Biochemist: The target is a DUF6624 domain-containing protein from Gammaproteobacteria.

Target sequence: MHQRNASRLKEIIRAHCWPGISLVGEEASKAAWLVAQHSVSEAGFMAECVHLLEEAVAKDDAEGWHLAFLQDRVRTLAGEPQYYGTQFDVDENGWPTPFPIKDPASVNERRAQLGLDSLEERLGQMTEQERKRRANSQHAS

Starting nanobody, numbered sequentially along the chain: QVQLQESGGGLVQAGGSLRLSCAASGNIFIYYDMGWYRQAPGKEREFVAAIDPDGITGYADSVKGRFTISRDNAKNTVYLQMNSLKPEDTAVYYCASNMGKYWGQGTQVTVSS

Structural biologist: Every verdict on binding comes from a predicted interface, so structures and outcomes alike are computed, not measured.

Biochemist: What happens with phenylalanine in place of Tyr32, in the binder's CDR1?

Structural biologist: This candidate is expected to be a stronger binder and becomes the template, the design that subsequent substitutions build on. Tyr32 hydrogen-bonds to the backbone of target Phe88 and Asp89, whereas phenylalanine, lacking the hydroxyl, only grazes target Phe88 and Val90. Binder Ile28 gains packing against target Pro96, but the contacts don't clearly explain the improvement.

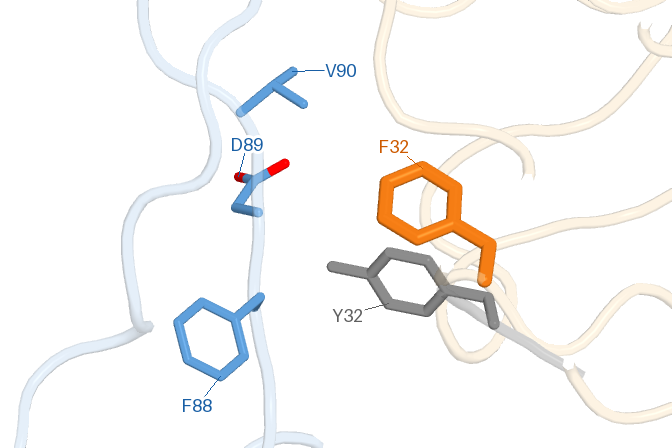
Phenylalanine (orange) in place of Tyr32 (gray), with target Phe88, Asp89 and Val90 in blue. Only one of the repeated predictions is pictured each time, with dashes for its possible hydrogen bonds; the discussion ignores those that don't recur across predictions.

Biochemist: And glutamate in place of Ile28, leucine in place of Tyr59 and aspartate in place of Met99, one in each CDR?

Structural biologist: A far weaker binder is expected, with no reliable placement on the target. In the template, Ile28 lies against target Val90, Pro96 and Glu130, and Met99 against a patch including target Thr76, Leu77 and Phe99. Tyr59 makes no consistent contact. Burying two new charges is probably costly, though the substitutions' effects can't be separated.

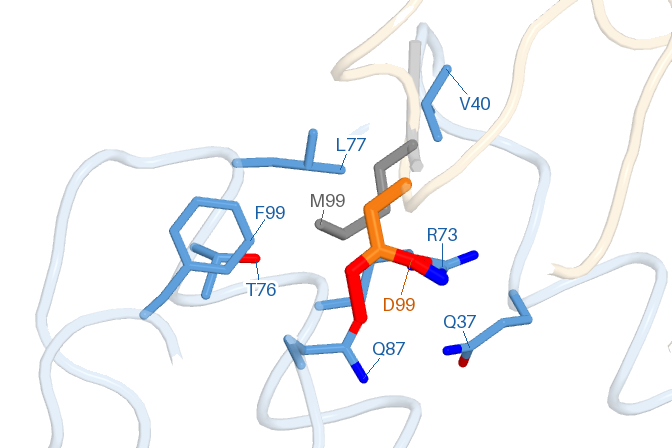
Aspartate in place of Met99, with target Arg73, Thr76, Leu77 and Phe99.

Biochemist: What about arginine in place of Lys101, in CDR3?

Structural biologist: It is expected to bind about equally well, so the template stays. Either positive side chain forms a salt bridge with target Asp89. Elsewhere, binder Asp52 gains a salt bridge with target Lys30, while binder Tyr31 loses a hydrogen bond to the backbone of target Met126.

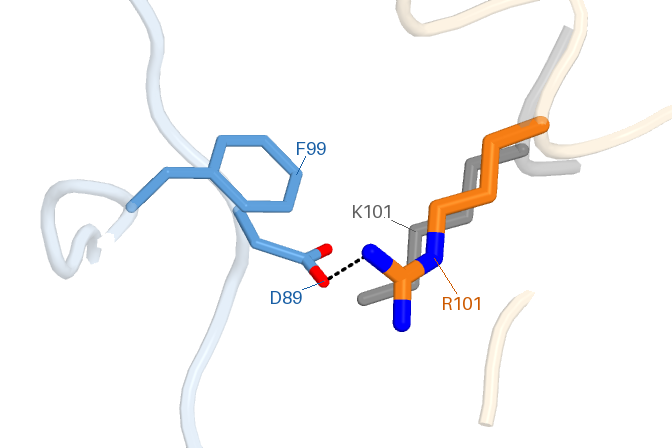
Arginine in place of Lys101, with target Asp89 and Phe99.

Biochemist: Suppose we have glutamate in place of Asp33, in CDR1, and methionine in place of Lys101?

Structural biologist: That candidate is expected to be a weaker binder and is set aside. Glutamate preserves aspartate's hydrogen bond to target His38 and salt bridge with target Arg73. Methionine gives up the salt bridge with target Asp89 and rests on target Phe99. That trade may hurt, as may lost packing on target Pro96 and Leu77, but neither substitution is isolated.

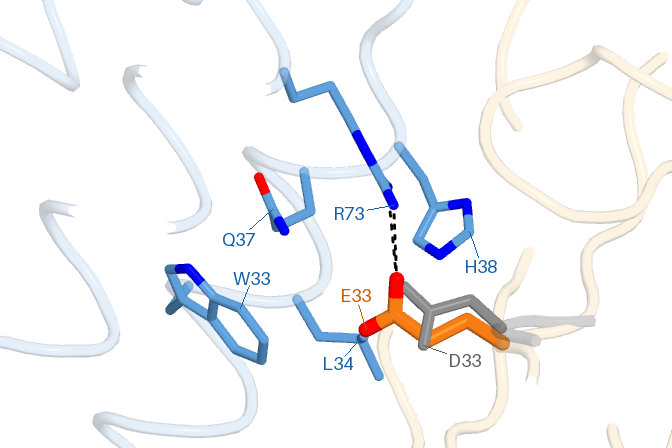
Glutamate in place of Asp33, with target Trp33, His38 and Arg73.

Biochemist: How about leucine in place of Asp52 and glutamine in place of Gly58, in CDR2, with threonine in place of Asn98, in CDR3?

Structural biologist: The result is expected to be a much weaker binder, and none is kept. In the template, Asn98 hydrogen-bonds to the backbone of target Phe88, while the other two positions brush the helix carrying target Leu34. The candidate has no trustworthy bound structure, so the cause is unclear.

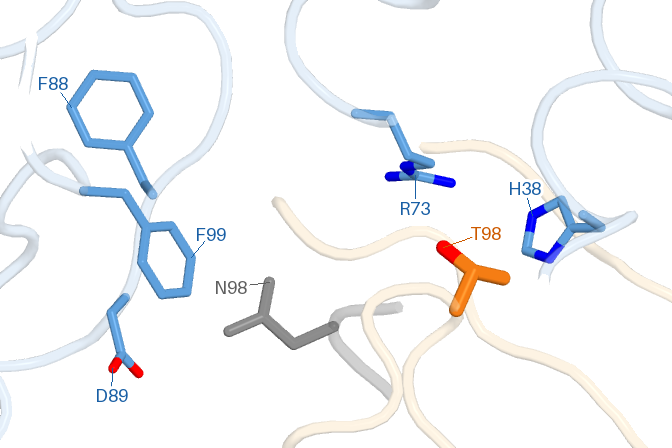
Threonine in place of Asn98, overlaid on the template's pose, with target Arg73, Phe88 and Asp89.

Biochemist: And asparagine in place of Asp33, with phenylalanine in place of Tyr102 in CDR3?

Structural biologist: This too is expected to be a far weaker binder, and the template stands. Asparagine removes the charge that pairs with target Arg73, and phenylalanine removes the hydroxyl from a residue that hydrogen-bonds to target Asp89. Either loss could matter, but the candidate cannot be positioned with confidence.

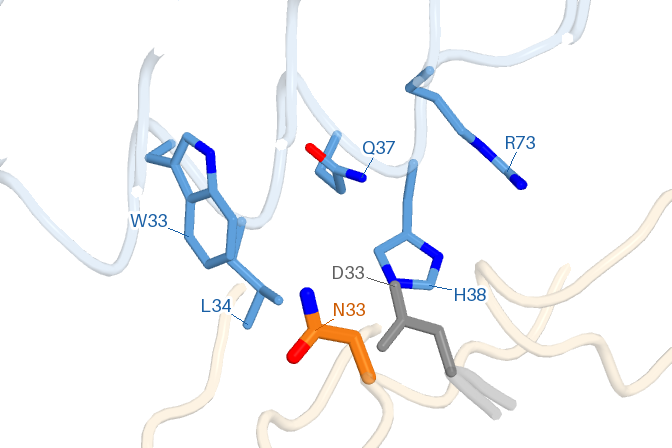
Asparagine in place of Asp33, with target Gln37, His38 and Arg73.

Biochemist: What does threonine in place of Gly58 do?

Structural biologist: Predicted binding is essentially unchanged, so glycine stays. Where glycine only skims target Leu34, threonine reaches target Val35 and His38. Lost packing between binder Ile56 and target Lys30, and between binder Met99 and target Leu77, may offset that gain.

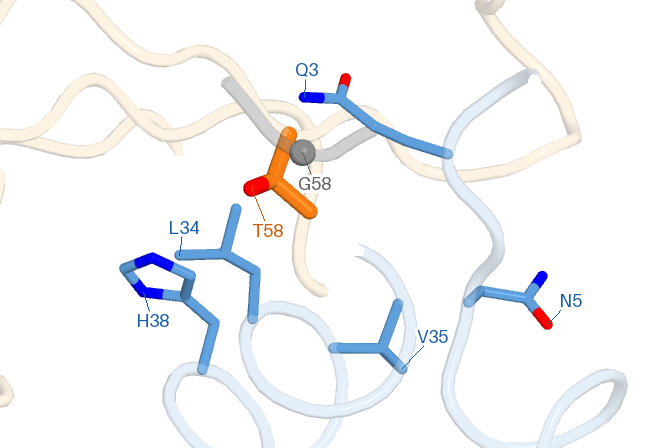
Threonine in place of Gly58, with target Leu34, Val35 and His38.

Biochemist: What of phenylalanine in place of Tyr31, asparagine in place of Ala50 and tyrosine in place of Met99, across the three CDRs?

Structural biologist: Together they are expected to make a much weaker binder, and the candidate is dropped. In the template, Tyr31 meets target Met126 and Gln129, Ala50 sits against target His38, and Met99 fits among target Arg73, Leu77 and Phe99. Larger side chains at binder positions 50 and 99 might crowd the interface, though there is no dependable pose to confirm it.

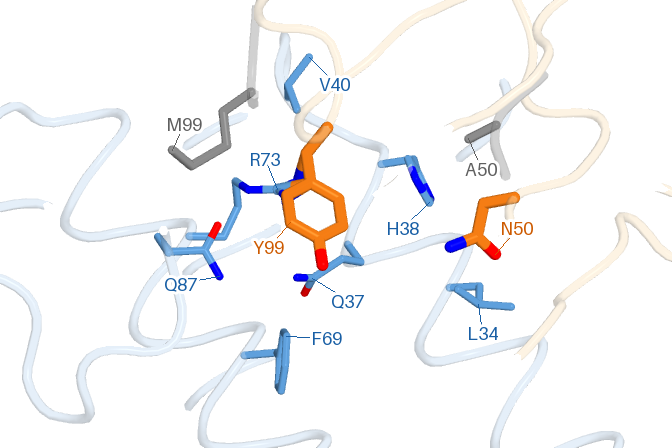
Tyrosine in place of Met99 and asparagine in place of Ala50, with target Leu34, His38 and Arg73.

Biochemist: And glycine in place of Asn27 with phenylalanine in place of Tyr31, both in CDR1?

Structural biologist: This candidate is expected to be a stronger binder, and both substitutions enter the template. Phe31 loses tyrosine's hydrogen bonds to the target backbone but packs more widely, adding target Arg122 and Gln125 to Met126 and Gln129. Binder position 27 gives up packing on target Gly94 and a backbone hydrogen bond to target Arg133, keeping only light contact. Broader ring packing or a more flexible loop could be responsible. Phe31 is evidently tolerable, which points suspicion at its partners in the previous candidate.

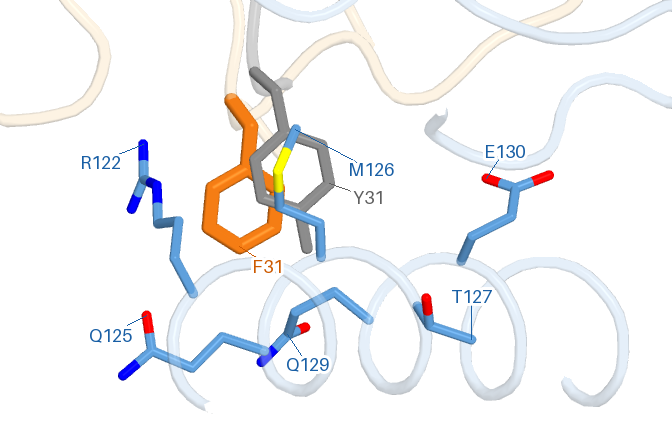
Phenylalanine in place of Tyr31, with target Arg122, Gln125, Met126 and Gln129.

Biochemist: What comes of serine in place of Gly35, leucine in place of Ile51 and histidine in place of Asn98, again one per CDR?

Structural biologist: A far weaker binder is expected, so the template is unchanged. Serine, like glycine, hardly meets target His38, and leucine loses a faint contact with target Leu34. Histidine packs against target Asp89, which asparagine only brushes. Binder Phe47 loses packing on target Val35, but such modest changes don't explain so large a drop.

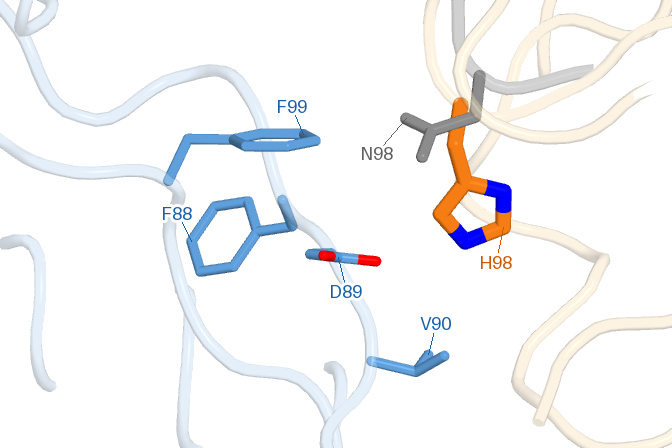
Histidine in place of Asn98, with target Phe88, Asp89 and Phe99.

Biochemist: How about threonine in place of Gly26 and phenylalanine in place of Ile28, in CDR1, plus glutamine in place of Lys101?

Structural biologist: That is expected to be a stronger binder, and all three carry forward. Phe28 keeps isoleucine's contacts with target Val90, Pro96, Met126 and Glu130 and adds Trp95, while binder Thr26 makes only glancing contacts. Gln101 trades the salt bridge with target Asp89 for a hydrogen bond to the backbone of target Thr76 and packing on Leu77.

The whole pose also shifts. The CDR1 backbone gains hydrogen bonds to target Glu130 and Arg122, while binder Asp33 loses its salt bridge with target Arg73 and binder Met99 stops packing on target Arg73 and Thr76. No single substitution can take the credit.

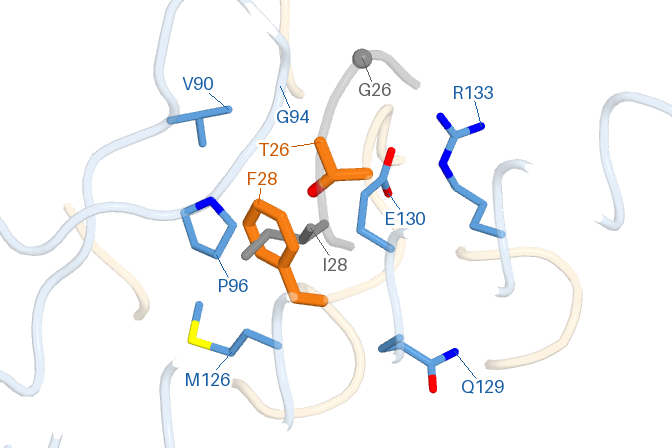
Phenylalanine in place of Ile28 and threonine in place of Gly26, with target Val90, Pro96, Met126 and Glu130.

Biochemist: And threonine in place of Met34, in CDR1?

Structural biologist: It is expected to be a comparable binder and isn't adopted. Both residues scarcely reach target His38, so the interface probably depends little on this side chain.

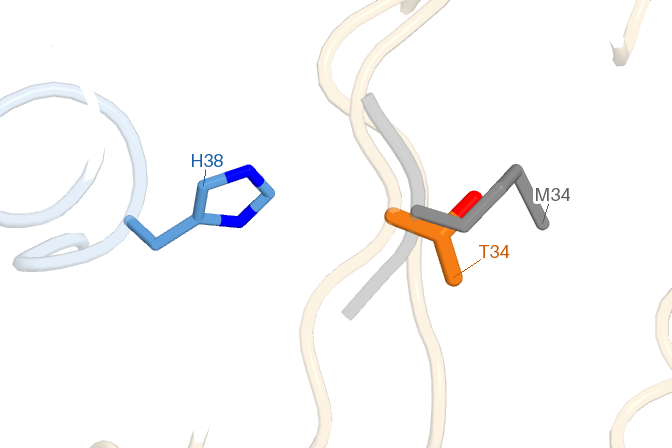
Threonine in place of Met34, with target His38.

Biochemist: What about asparagine in place of Tyr59, in CDR2?

Structural biologist: Expected binding is again about level, and tyrosine stays. Packing on target Gln3 disappears, while binder Asp52 gains some on target Leu34. The hydrogen bond with target Arg4 survives, presumably because it joins two backbones.

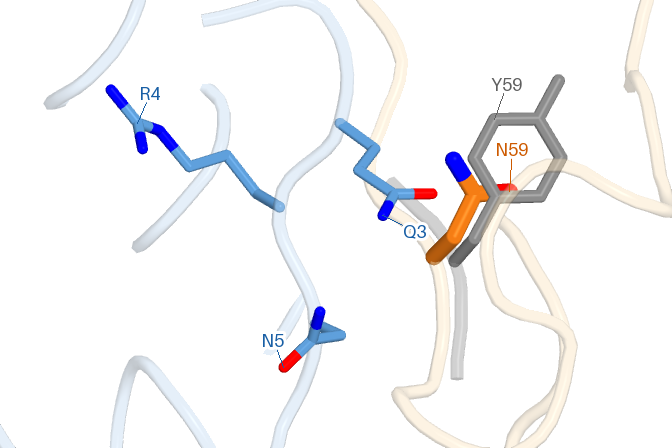
Asparagine in place of Tyr59, with target Gln3, Arg4 and Asn5.

Biochemist: What happens with glycine in place of Thr26, isoleucine in place of Met99 and lysine in place of Gln101?

Structural biologist: The candidate is expected to be a weaker binder and is not kept. Lysine recovers the salt bridge with target Asp89 at the expense of glutamine's contacts, and glycine merely grazes target Gly94. Isoleucine packs against target Arg73, Thr76, Leu77 and Phe99, but lacks methionine's packing and backbone pairing with target Phe88. This resembles the earlier interface, suggesting that the shifted arrangement is preferred.

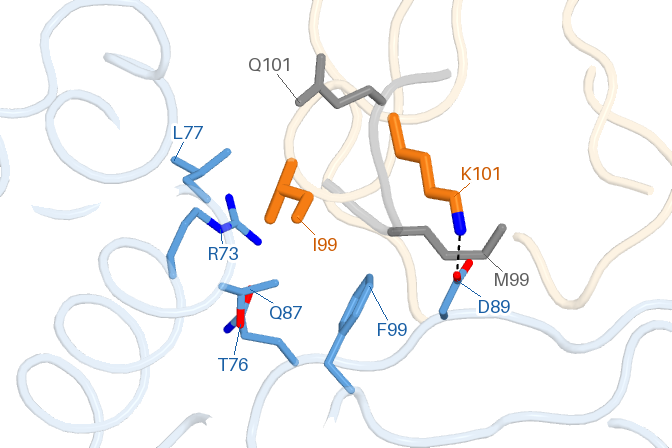
Isoleucine in place of Met99 and lysine in place of Gln101, with the template overlaid on the candidate's pose beside target Arg73, Leu77, Asp89 and Phe99.

Biochemist: And glutamine in place of Thr26, with histidine in place of Gly100 in CDR3?

Structural biologist: A stronger binder is expected, and this becomes the template. Gln26 settles against target Val90 and Glu130, which threonine only skims. His100 keeps glycine's backbone hydrogen bond to target Arg73 and adds packing on target Phe99. Binder Tyr102 also picks up that ring, leaving target Val90. Both larger side chains plausibly fill unused space, though their shares are unknown.

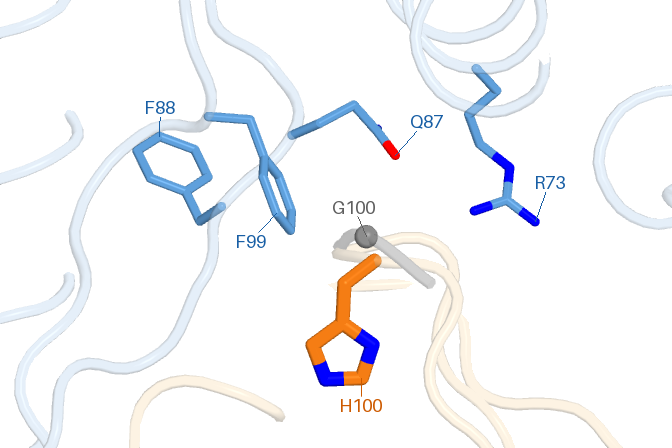
Histidine in place of Gly100, with target Arg73, Gln87, Phe88 and Phe99.

Biochemist: What does phenylalanine in place of Asn98 do?

Structural biologist: It is expected to give a weaker binder, so asparagine stays. In this template, Asn98 hydrogen-bonds to target Gln37, packs on target Phe69 and Arg73, and bonds through its backbone to target Arg73 and Gln87. Phenylalanine retains only the backbone bond to Arg73 and leans on target Phe88. Binder Asp33 regains polar contacts with target His38 and Arg73, but apparently not enough to compensate. Asparagine's compact amide seems to suit this site better.

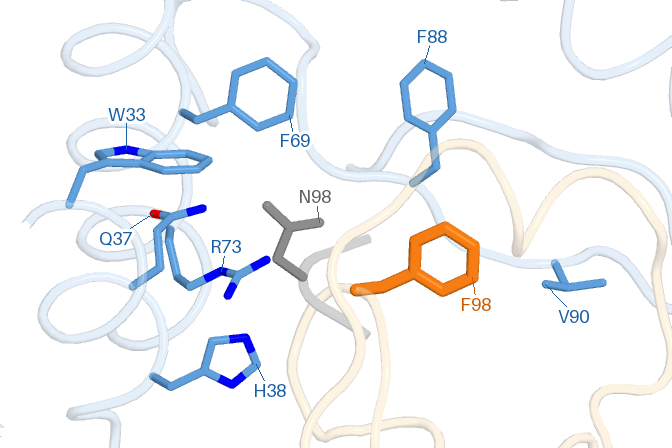
Phenylalanine in place of Asn98, with target Gln37, Phe69, Arg73 and Phe88.

Biochemist: Which design comes out best overall?

Structural biologist: The current template, which carries Gln26, Gly27, Phe28, Phe31, Phe32, His100 and Gln101. It is expected to be a far stronger binder than the starting nanobody, and its interface is predicted with confidence.

Final sequence: QVQLQESGGGLVQAGGSLRLSCAASQGFFIFFDMGWYRQAPGKEREFVAAIDPDGITGYADSVKGRFTISRDNAKNTVYLQMNSLKPEDTAVYYCASNMHQYWGQGTQVTVSS

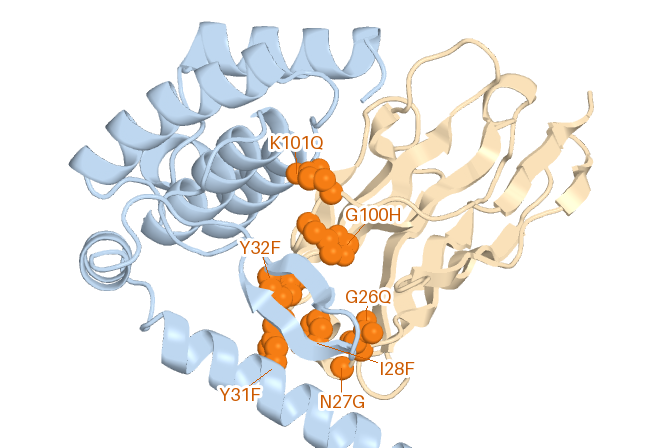
The final complex, with the target pale blue, the binder pale orange and side chains that differ from the start as orange spheres.

Biochemist: So what does this target want from a binder?

Structural biologist: The predictions favor an aromatic, nonpolar CDR1, with Phe28 against target Val90 and Pro96, Phe31 along the helix bearing target Met126, and Phe32 against target Phe69 and Phe88. Binder Gln26 extends that packing. In CDR3 they favor Asn98 bonding to target Gln37, Met99 pairing with target Phe88, His100 on target Phe99 and Gln101 on target Leu77. The unchanged binder residues Tyr37, Phe47 and Ala50 surround target His38, while acidic Asp52 and Asp54 in CDR2 pair with target Lys30.

They argue against replacing binder Asn98, Met99 or Asp33. Every candidate that does so is expected to be a weaker binder, although only phenylalanine in place of Asn98 appears alone. Nor do they reward keeping every polar contact, since the favored design gives up both tyrosine hydroxyls in CDR1 and the salt bridges with target Arg73 and Asp89.